A surface that mixes oily side chains with charges and exposed backbone poses a chemical problem: a binder has to cover nonpolar patches without stranding polar groups away from water. Here that surface spans helices and loops of a phosphopantetheine-binding protein from Pseudomonadota, and the binder is a nanobody.

Target sequence: LTSNGKLDHKALPDPEVQNQDSYIAPRTELEKQLCDIWAQVLKLEKISITDNFFRIGGDSISAIKLVSKLNQELSIHIGIEDIFSSKNILALVQYLENKALSNEGLHCEKWNFEC

Starting nanobody: QVQLQESGGGLVQAGGSLTLSCAVSGLNVLTASNGWFRQAPGKEREFVAAIRAFSDRTYYTDSVKGRFTISRDNAKNTVFLQMNSLKPEDTAVYYCAADNPLAPGRSSGGGGPDYWGQGTQVTVSS

Co-folded model of the target and the binder:
Amino acid sequence: LTSNGKLDHKALPDPEVQNQDSYIAPRTELEKQLCDIWAQVLKLEKISITDNFFRIGGDSISAIKLVSKLNQELSIHIGIEDIFSSKNILALVQYLENKALSNEGLHCEKWNFEC
Amino acid sequence: QVQLQESGGGLVQAGGSLTLSCAVSGLNVLTASNGWFRQAPGKEREFVAAIRAFSDRTYYTDSVKGRFTISRDNAKNTVFLQMNSLKPEDTAVYYCAADNPLAPGRSSGGGGPDYWGQGTQVTVSS
Repeated sequence: LTSNGKLDHKALPDPEVQNQDSYIAPRTELEKQLCDIWAQVLKLEKISITDNFFRIGGDSISAIKLVSKLNQELSIHIGIEDIFSSKNILALVQYLENKALSNEGLHCEKWNFEC
Repeated sequence: QVQLQESGGGLVQAGGSLTLSCAVSGLNVLTASNGWFRQAPGKEREFVAAIRAFSDRTYYTDSVKGRFTISRDNAKNTVFLQMNSLKPEDTAVYYCAADNPLAPGRSSGGGGPDYWGQGTQVTVSS
């Protein structure tokens, strides 16, 4: 025990550093639009598509703002539960695509094409 | 209110090319499913091509694969159909169509896409 009240700052990991080494830029127009919206809400310069919303400064209040802005800019209607189900943009795109499929977006019957 | 407006139709010789455009308002072309259908004289309207909401996944009827390409331009909120190597059997009225799968109170349907344009004539001469 170092009972003299000093902490060895070199031994303490900085939890914020863990996400900085894995930047992945948006590769689709939808990913670009989502990154822009997240950056606006979180007041950050850029967003990796693998950034965890809650690890880069997101919280319940900013998630509510994010939902409102997504609905407005994307002409959709989702809830906060949809954000909690997906924590990064890569996963969010896949989640929303799957939700759209469940809501009968491009159905073989509706569009009359072969599946 | 959702509006789809086609342009770019016309007369072209076999082997030629045309680009159809569909200007979209009231939807976001990245979050809607968008597509093209066509109707030749005396025939039922048939599916041509689609691009899926929230993805870049595309679908084509067999007779146009390799010749037609559907795409989007998010900045213009516009959907395109590039038609190459056109044949007389491609002659039809082409309709832009859309569906918004995550809209409030969204319609689900067995009757086809929820939104349709007025159509643009494409005529391919021999």

All structures and binding changes here are computed by a model, not measured. Residues are numbered sequentially along each chain, not by an antibody scheme. Each variant is compared with the parent sequence, the best design so far, from which it is made.

## Variant 1: D99T/N100M

Problem: In the binder's CDR3 loop, D99 forms a salt bridge with target K110 and touches W111, while N100 hydrogen-bonds to the backbone of target S75. What does D99T/N100M do?

Solution: The predicted effect is neutral, so the parent sequence stays. M100 rests against target S75, T99 makes little contact, and binder positions 99 and 114 lose their salt bridges to K110. These polar links may be dispensable, or new packing may offset their loss.

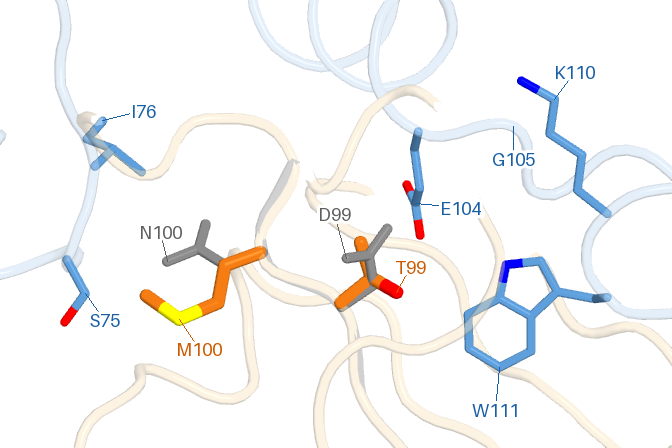
D99T/N100M, with old side chains gray, new ones orange, and target residues including S75, K110 and W111 blue. In every panel, a dashed line is a polar contact in that particular model; the text counts only contacts that most of the models share.

## Variant 2: L30K

Problem: Binder L30, in CDR1, lies against E29, L30 and Q33 of a target helix. How does L30K fare?

Solution: By the model, this variant is far less likely to bind and is dropped. Lysine only grazes target L30, and binder N28 loses its hydrogen bond to the target backbone. A charged side chain probably covers this partly oily spot poorly and unsettles the loop.

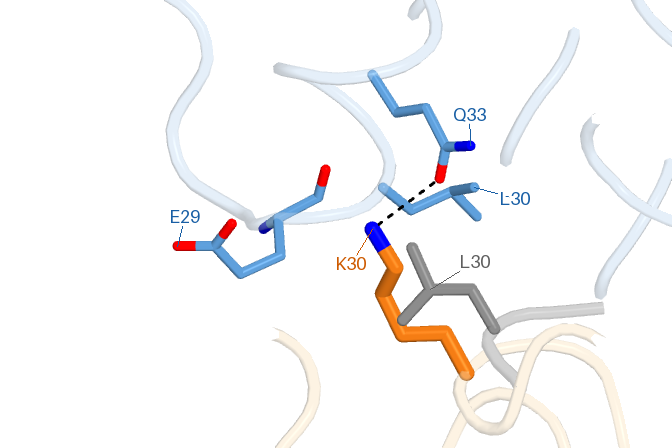
L30K beside target E29, L30 and Q33.

## Variant 3: A53Y/F54R

Problem: In CDR2, A53 brushes target E97, while F54 sits among target L30, I76, L96, E97 and A100. What follows from A53Y/F54R?

Solution: The predicted effect is strongly negative, and the pair is discarded. The model cannot place the binder reliably, so no new contacts can be read. Charge in a mostly hydrophobic pocket is a plausible cause, but this variant cannot separate the mutations.

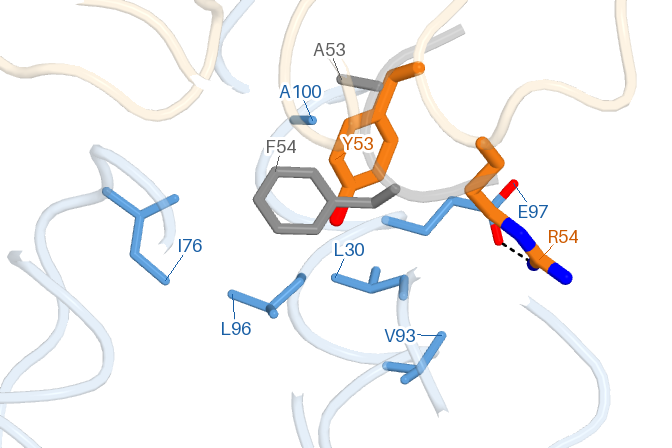
A53Y/F54R with target residues including L30, I76, L96 and E97.

## Variant 4: T31V

Problem: CDR1 residue T31 hydrogen-bonds to the backbone of target L74 and touches L74 and I76. What happens when T31V swaps its hydroxyl for a methyl?

Solution: Binding becomes less likely, by the model, and threonine stays. Valine still meets target I76 but loses L74. Since the shapes are similar, the missing hydrogen bond is the likely cost.

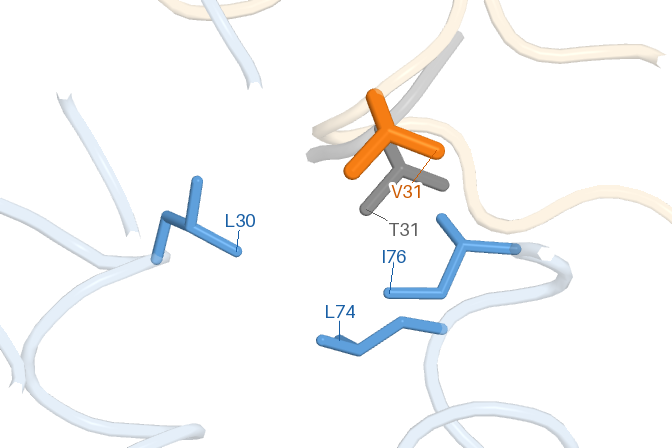
T31V near target L30, L74 and I76.

## Variant 5: R106Q

Problem: CDR3 residue R106 sits near target K110, another positive charge. Does the uncharged side chain of R106Q change the prediction?

Solution: The model finds binding about as likely as before, and the parent sequence stands. Glutamine skims target N103. The repulsion it removes is probably weak, perhaps screened by water.

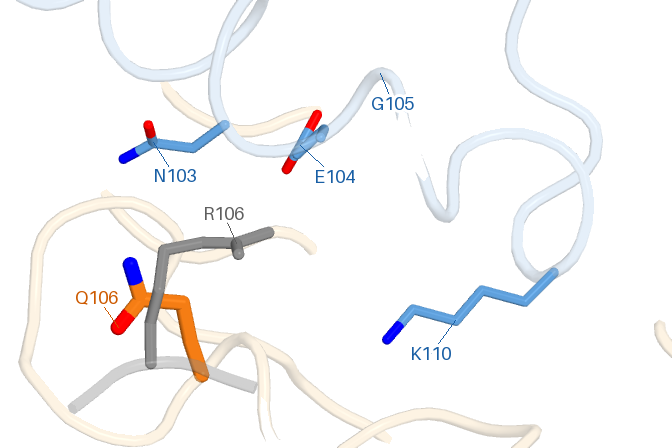
R106Q with target N103, E104, G105 and K110.

## Variant 6: T31Y

Problem: T31Y replaces the binder threonine bonded to the backbone of target L74 with a ring carrying a more distant hydroxyl. What is the effect?

Solution: The predicted effect is negative, so the mutation is dropped. Tyrosine touches target L30, Q33 and L74 and hydrogen-bonds to Q33, but the bond to L74 disappears, as does binder N28's bond to target E73. As with valine, losing the hold on the backbone seems costly.

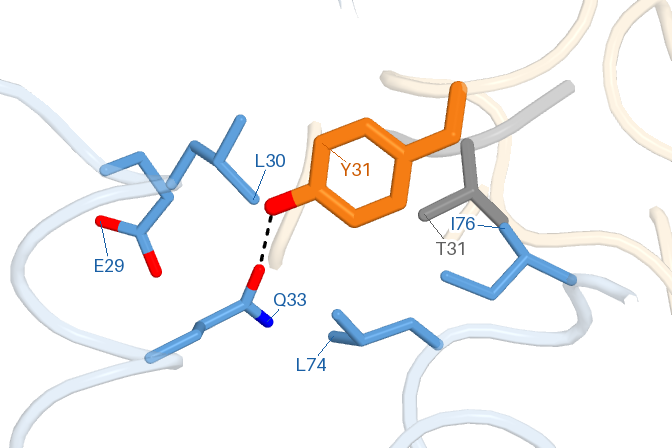
T31Y among target E29, L30, Q33, L74 and I76.

## Variant 7: R106P

Problem: R106P removes the binder's charge near target K110 and also restricts the CDR3 backbone. How does the design respond?

Solution: Predicted binding is essentially unchanged, and arginine is retained. Proline has no lasting contact with the target, suggesting that this side chain contributes little in the parent sequence.

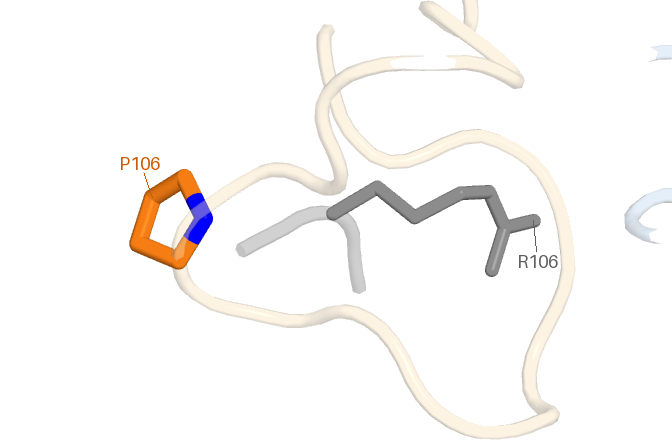
R106P, with the old binder overlaid on the new pose and no target residue near enough to draw.

## Variant 8: F54R

Problem: Binder F54 contacts target L30, I76, L96 and A100, along with the acidic E97. What does F54R do by itself?

Solution: It makes the nanobody far less likely to bind, by the model, and is rejected. Again no reliable pose emerges, so F54R suffices for that result without A53Y. Presumably E97 cannot repay the cost of burying a charge among oily side chains.

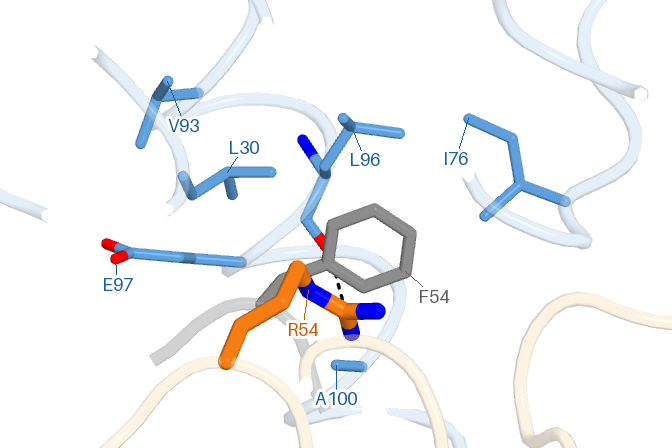
F54R with target L30, I76, V93, L96, E97 and A100.

## Variant 9: N28D

Problem: CDR1 residue N28 hydrogen-bonds to the backbone of target E73 and leans on L74. What comes of N28D, which turns its amide into a carboxylate?

Solution: The predicted effect is large and negative, so asparagine stays. Aspartate still touches target L74, but the hydrogen bond is gone. An amide can donate a hydrogen bond to a backbone carbonyl and a carboxylate cannot, which likely explains the drop.

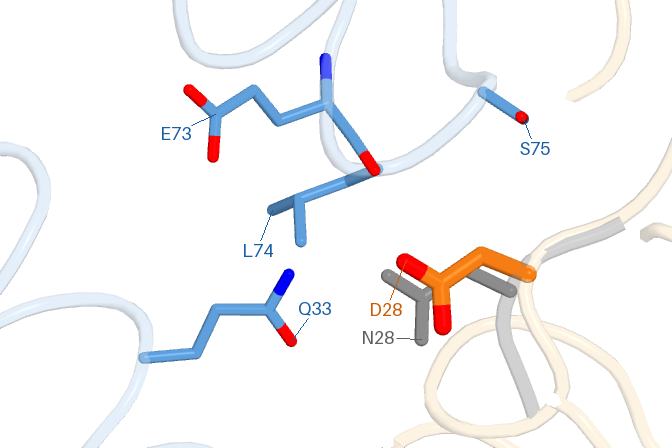
N28D beside target Q33, E73, L74 and S75.

## Variant 10: L27F

Problem: CDR1 residue L27 has only glancing contact with target S75. Does the aromatic ring of L27F matter?

Solution: By the model, binding is about equally likely, and the parent sequence remains. Phenylalanine also just brushes S75, so the extra bulk apparently finds little to cover.

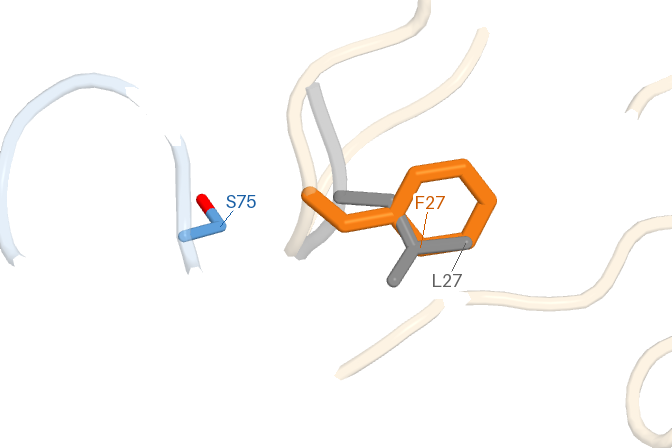
L27F next to target S75.

## Variant 11: R106F/G109F

Problem: In CDR3, R106 lies near target K110 and G109 grazes it. What do the rings of R106F/G109F bring?

Solution: Their predicted effect is neutral, and neither is kept. F106 settles against target N103, while F109 skims target L106 and K110. Such contacts probably bury too little oily surface to matter.

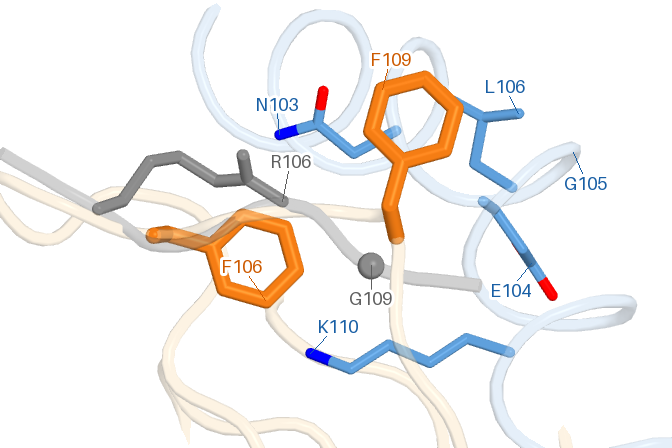
R106F/G109F with target residues including N103, L106 and K110.

## Variant 12: G111R

Problem: CDR3 residue G111 has no consistent contact with the target. What happens when G111R adds a long, positive side chain?

Solution: The variant is more likely to bind, by the model, and becomes the parent sequence. Arginine only brushes target K110, while binder S33 gains contact with target H107. These contacts do not clearly explain the gain; replacing a flexible glycine may alter the loop's shape.

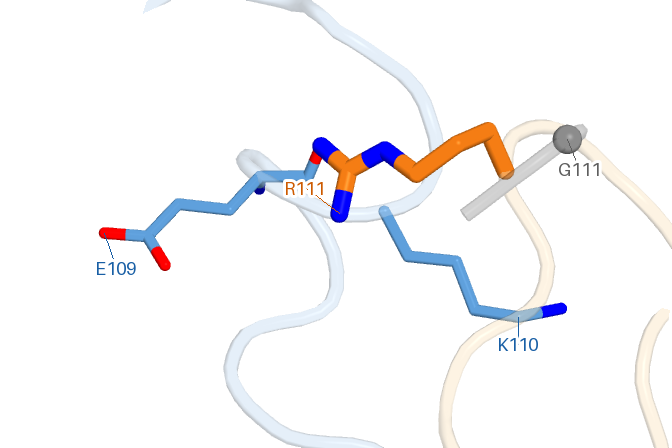
G111R near target E109 and K110.

## Variant 13: P113H

Problem: CDR3 residue P113 rests on target W111. With G111R in place, how does P113H fare?

Solution: The predicted effect is positive, and P113H is carried forward. Histidine makes no steady contact itself, but binder S33 now meets target W111 and F113, and binder F37 meets K110. Other contacts lapse, including binder F47 with target F113. The benefit may be indirect, through a repositioned target tail.

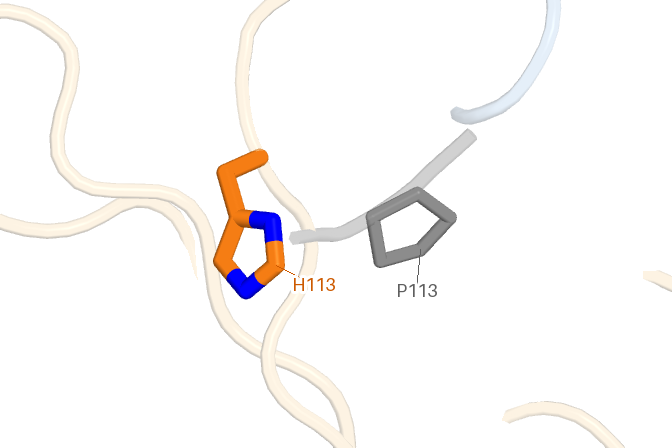
P113H, with the old binder superimposed on the new pose and no target residue within drawing range.

## Variant 14: S107R

Problem: CDR3 residue S107 lightly touches target N103. What does another arginine, S107R, do in this loop?

Solution: The model sees no real change, so serine stays. Arginine makes the same faint contact and seems to find no partner for its charge.

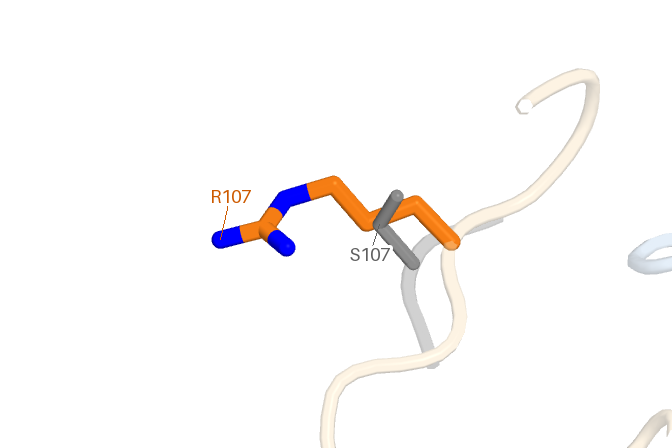
S107R, with no target residue close enough to show.

## Variant 15: Y59M/A97F

Problem: CDR2 residue Y59 now touches target F113 and E114 and hydrogen-bonds to E114, while CDR3 residue A97 contacts target W111. What results from Y59M/A97F?

Solution: This pair is less likely to bind, by the model, and is set aside. F97 reaches target K110 and W111, and M59 keeps F113 but loses E114. Binder R52 loses its salt bridges to target E104 and E114, although binder R57 gains one to target E97. The disturbed polar network may be responsible, but neither mutation can be singled out.

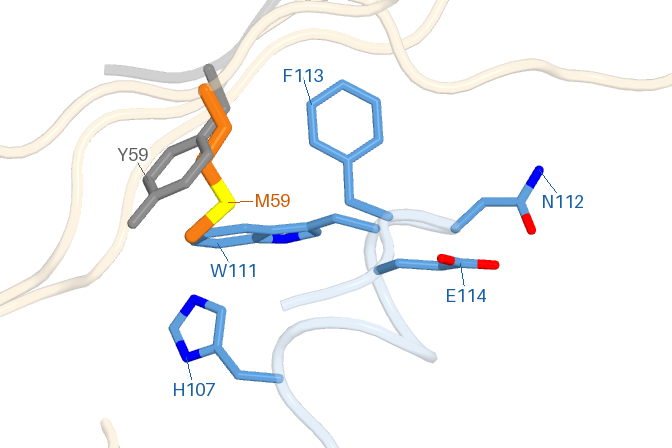
Y59M with target H107, W111, N112, F113 and E114.

## Variant 16: L30Y/G109L

Problem: Binder L30 lies against target E29 and L30, and binder G109 now shares a backbone hydrogen bond with target S102. What does L30Y/G109L do?

Solution: The predicted effect is positive, and both mutations join the parent sequence. Tyrosine keeps leucine's contacts, while L109 gives up the S102 bond and grazes target L106. New hydrogen bonds link the backbone of binder N28 to target S75, and binder R106 to target H107. Unlike lysine, tyrosine plausibly preserves nonpolar cover, though the credit cannot be divided between the mutations.

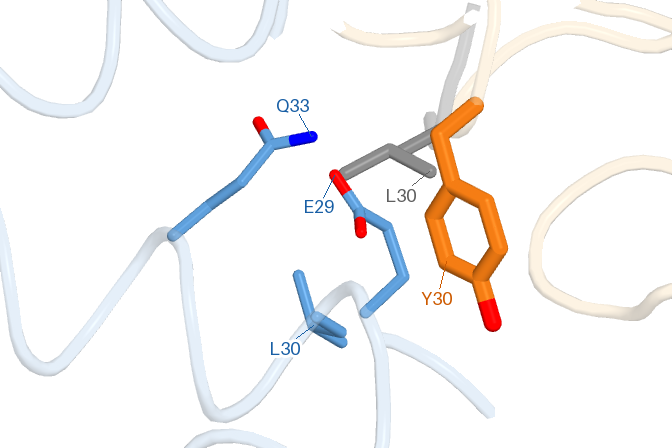
L30Y beside target E29, L30 and Q33.

## What the predictions favor

The best design overall carries L30Y/G109L/G111R/P113H. By the model, it is far more likely to bind than the starting nanobody, and its interface is predicted with confidence.

Its sequence: QVQLQESGGGLVQAGGSLTLSCAVSGLNVYTASNGWFRQAPGKEREFVAAIRAFSDRTYYTDSVKGRFTISRDNAKNTVFLQMNSLKPEDTAVYYCAADNPLAPGRSSLGRGHDYWGQGTQVTVSS

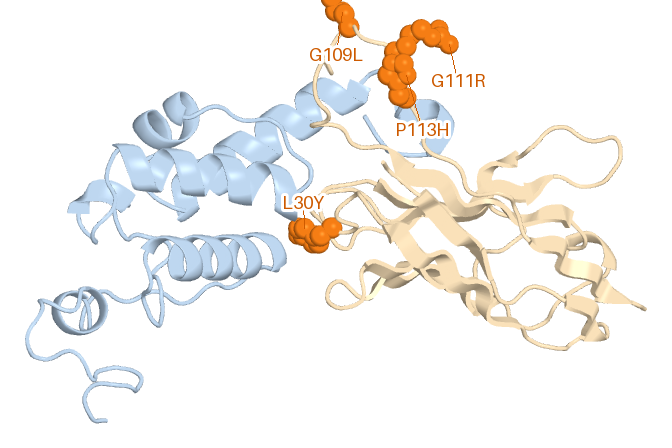
The whole final complex, with the target pale blue, the binder pale orange and the mutated side chains as orange spheres.

The predictions favor a binder that pairs hydrophobic cover with well-placed hydrogen bonds to the target backbone. Binder F54 supplies an oily ring near target L30 and A100, and binder position 30 suits an uncharged packing residue such as leucine or tyrosine. The compact donors N28 and T31 reach the backbone of target E73 and L74.

Along the target's tail, W111 and F113 meet binder residues including S33, F37, Y59 and A97, with polar links to target E104 and E114 nearby. In CDR3, the model prefers arginine at 111 and histidine at 113, although neither makes much direct contact. Binder positions 27, 106 and 107 appear indifferent to the replacements tried.

The predictions argue against positive charge at binder positions 30 and 54, against combining Y59M with A97F, and against replacements at 28 or 31 that give up the hydrogen bonds to the target backbone, however similar their shape.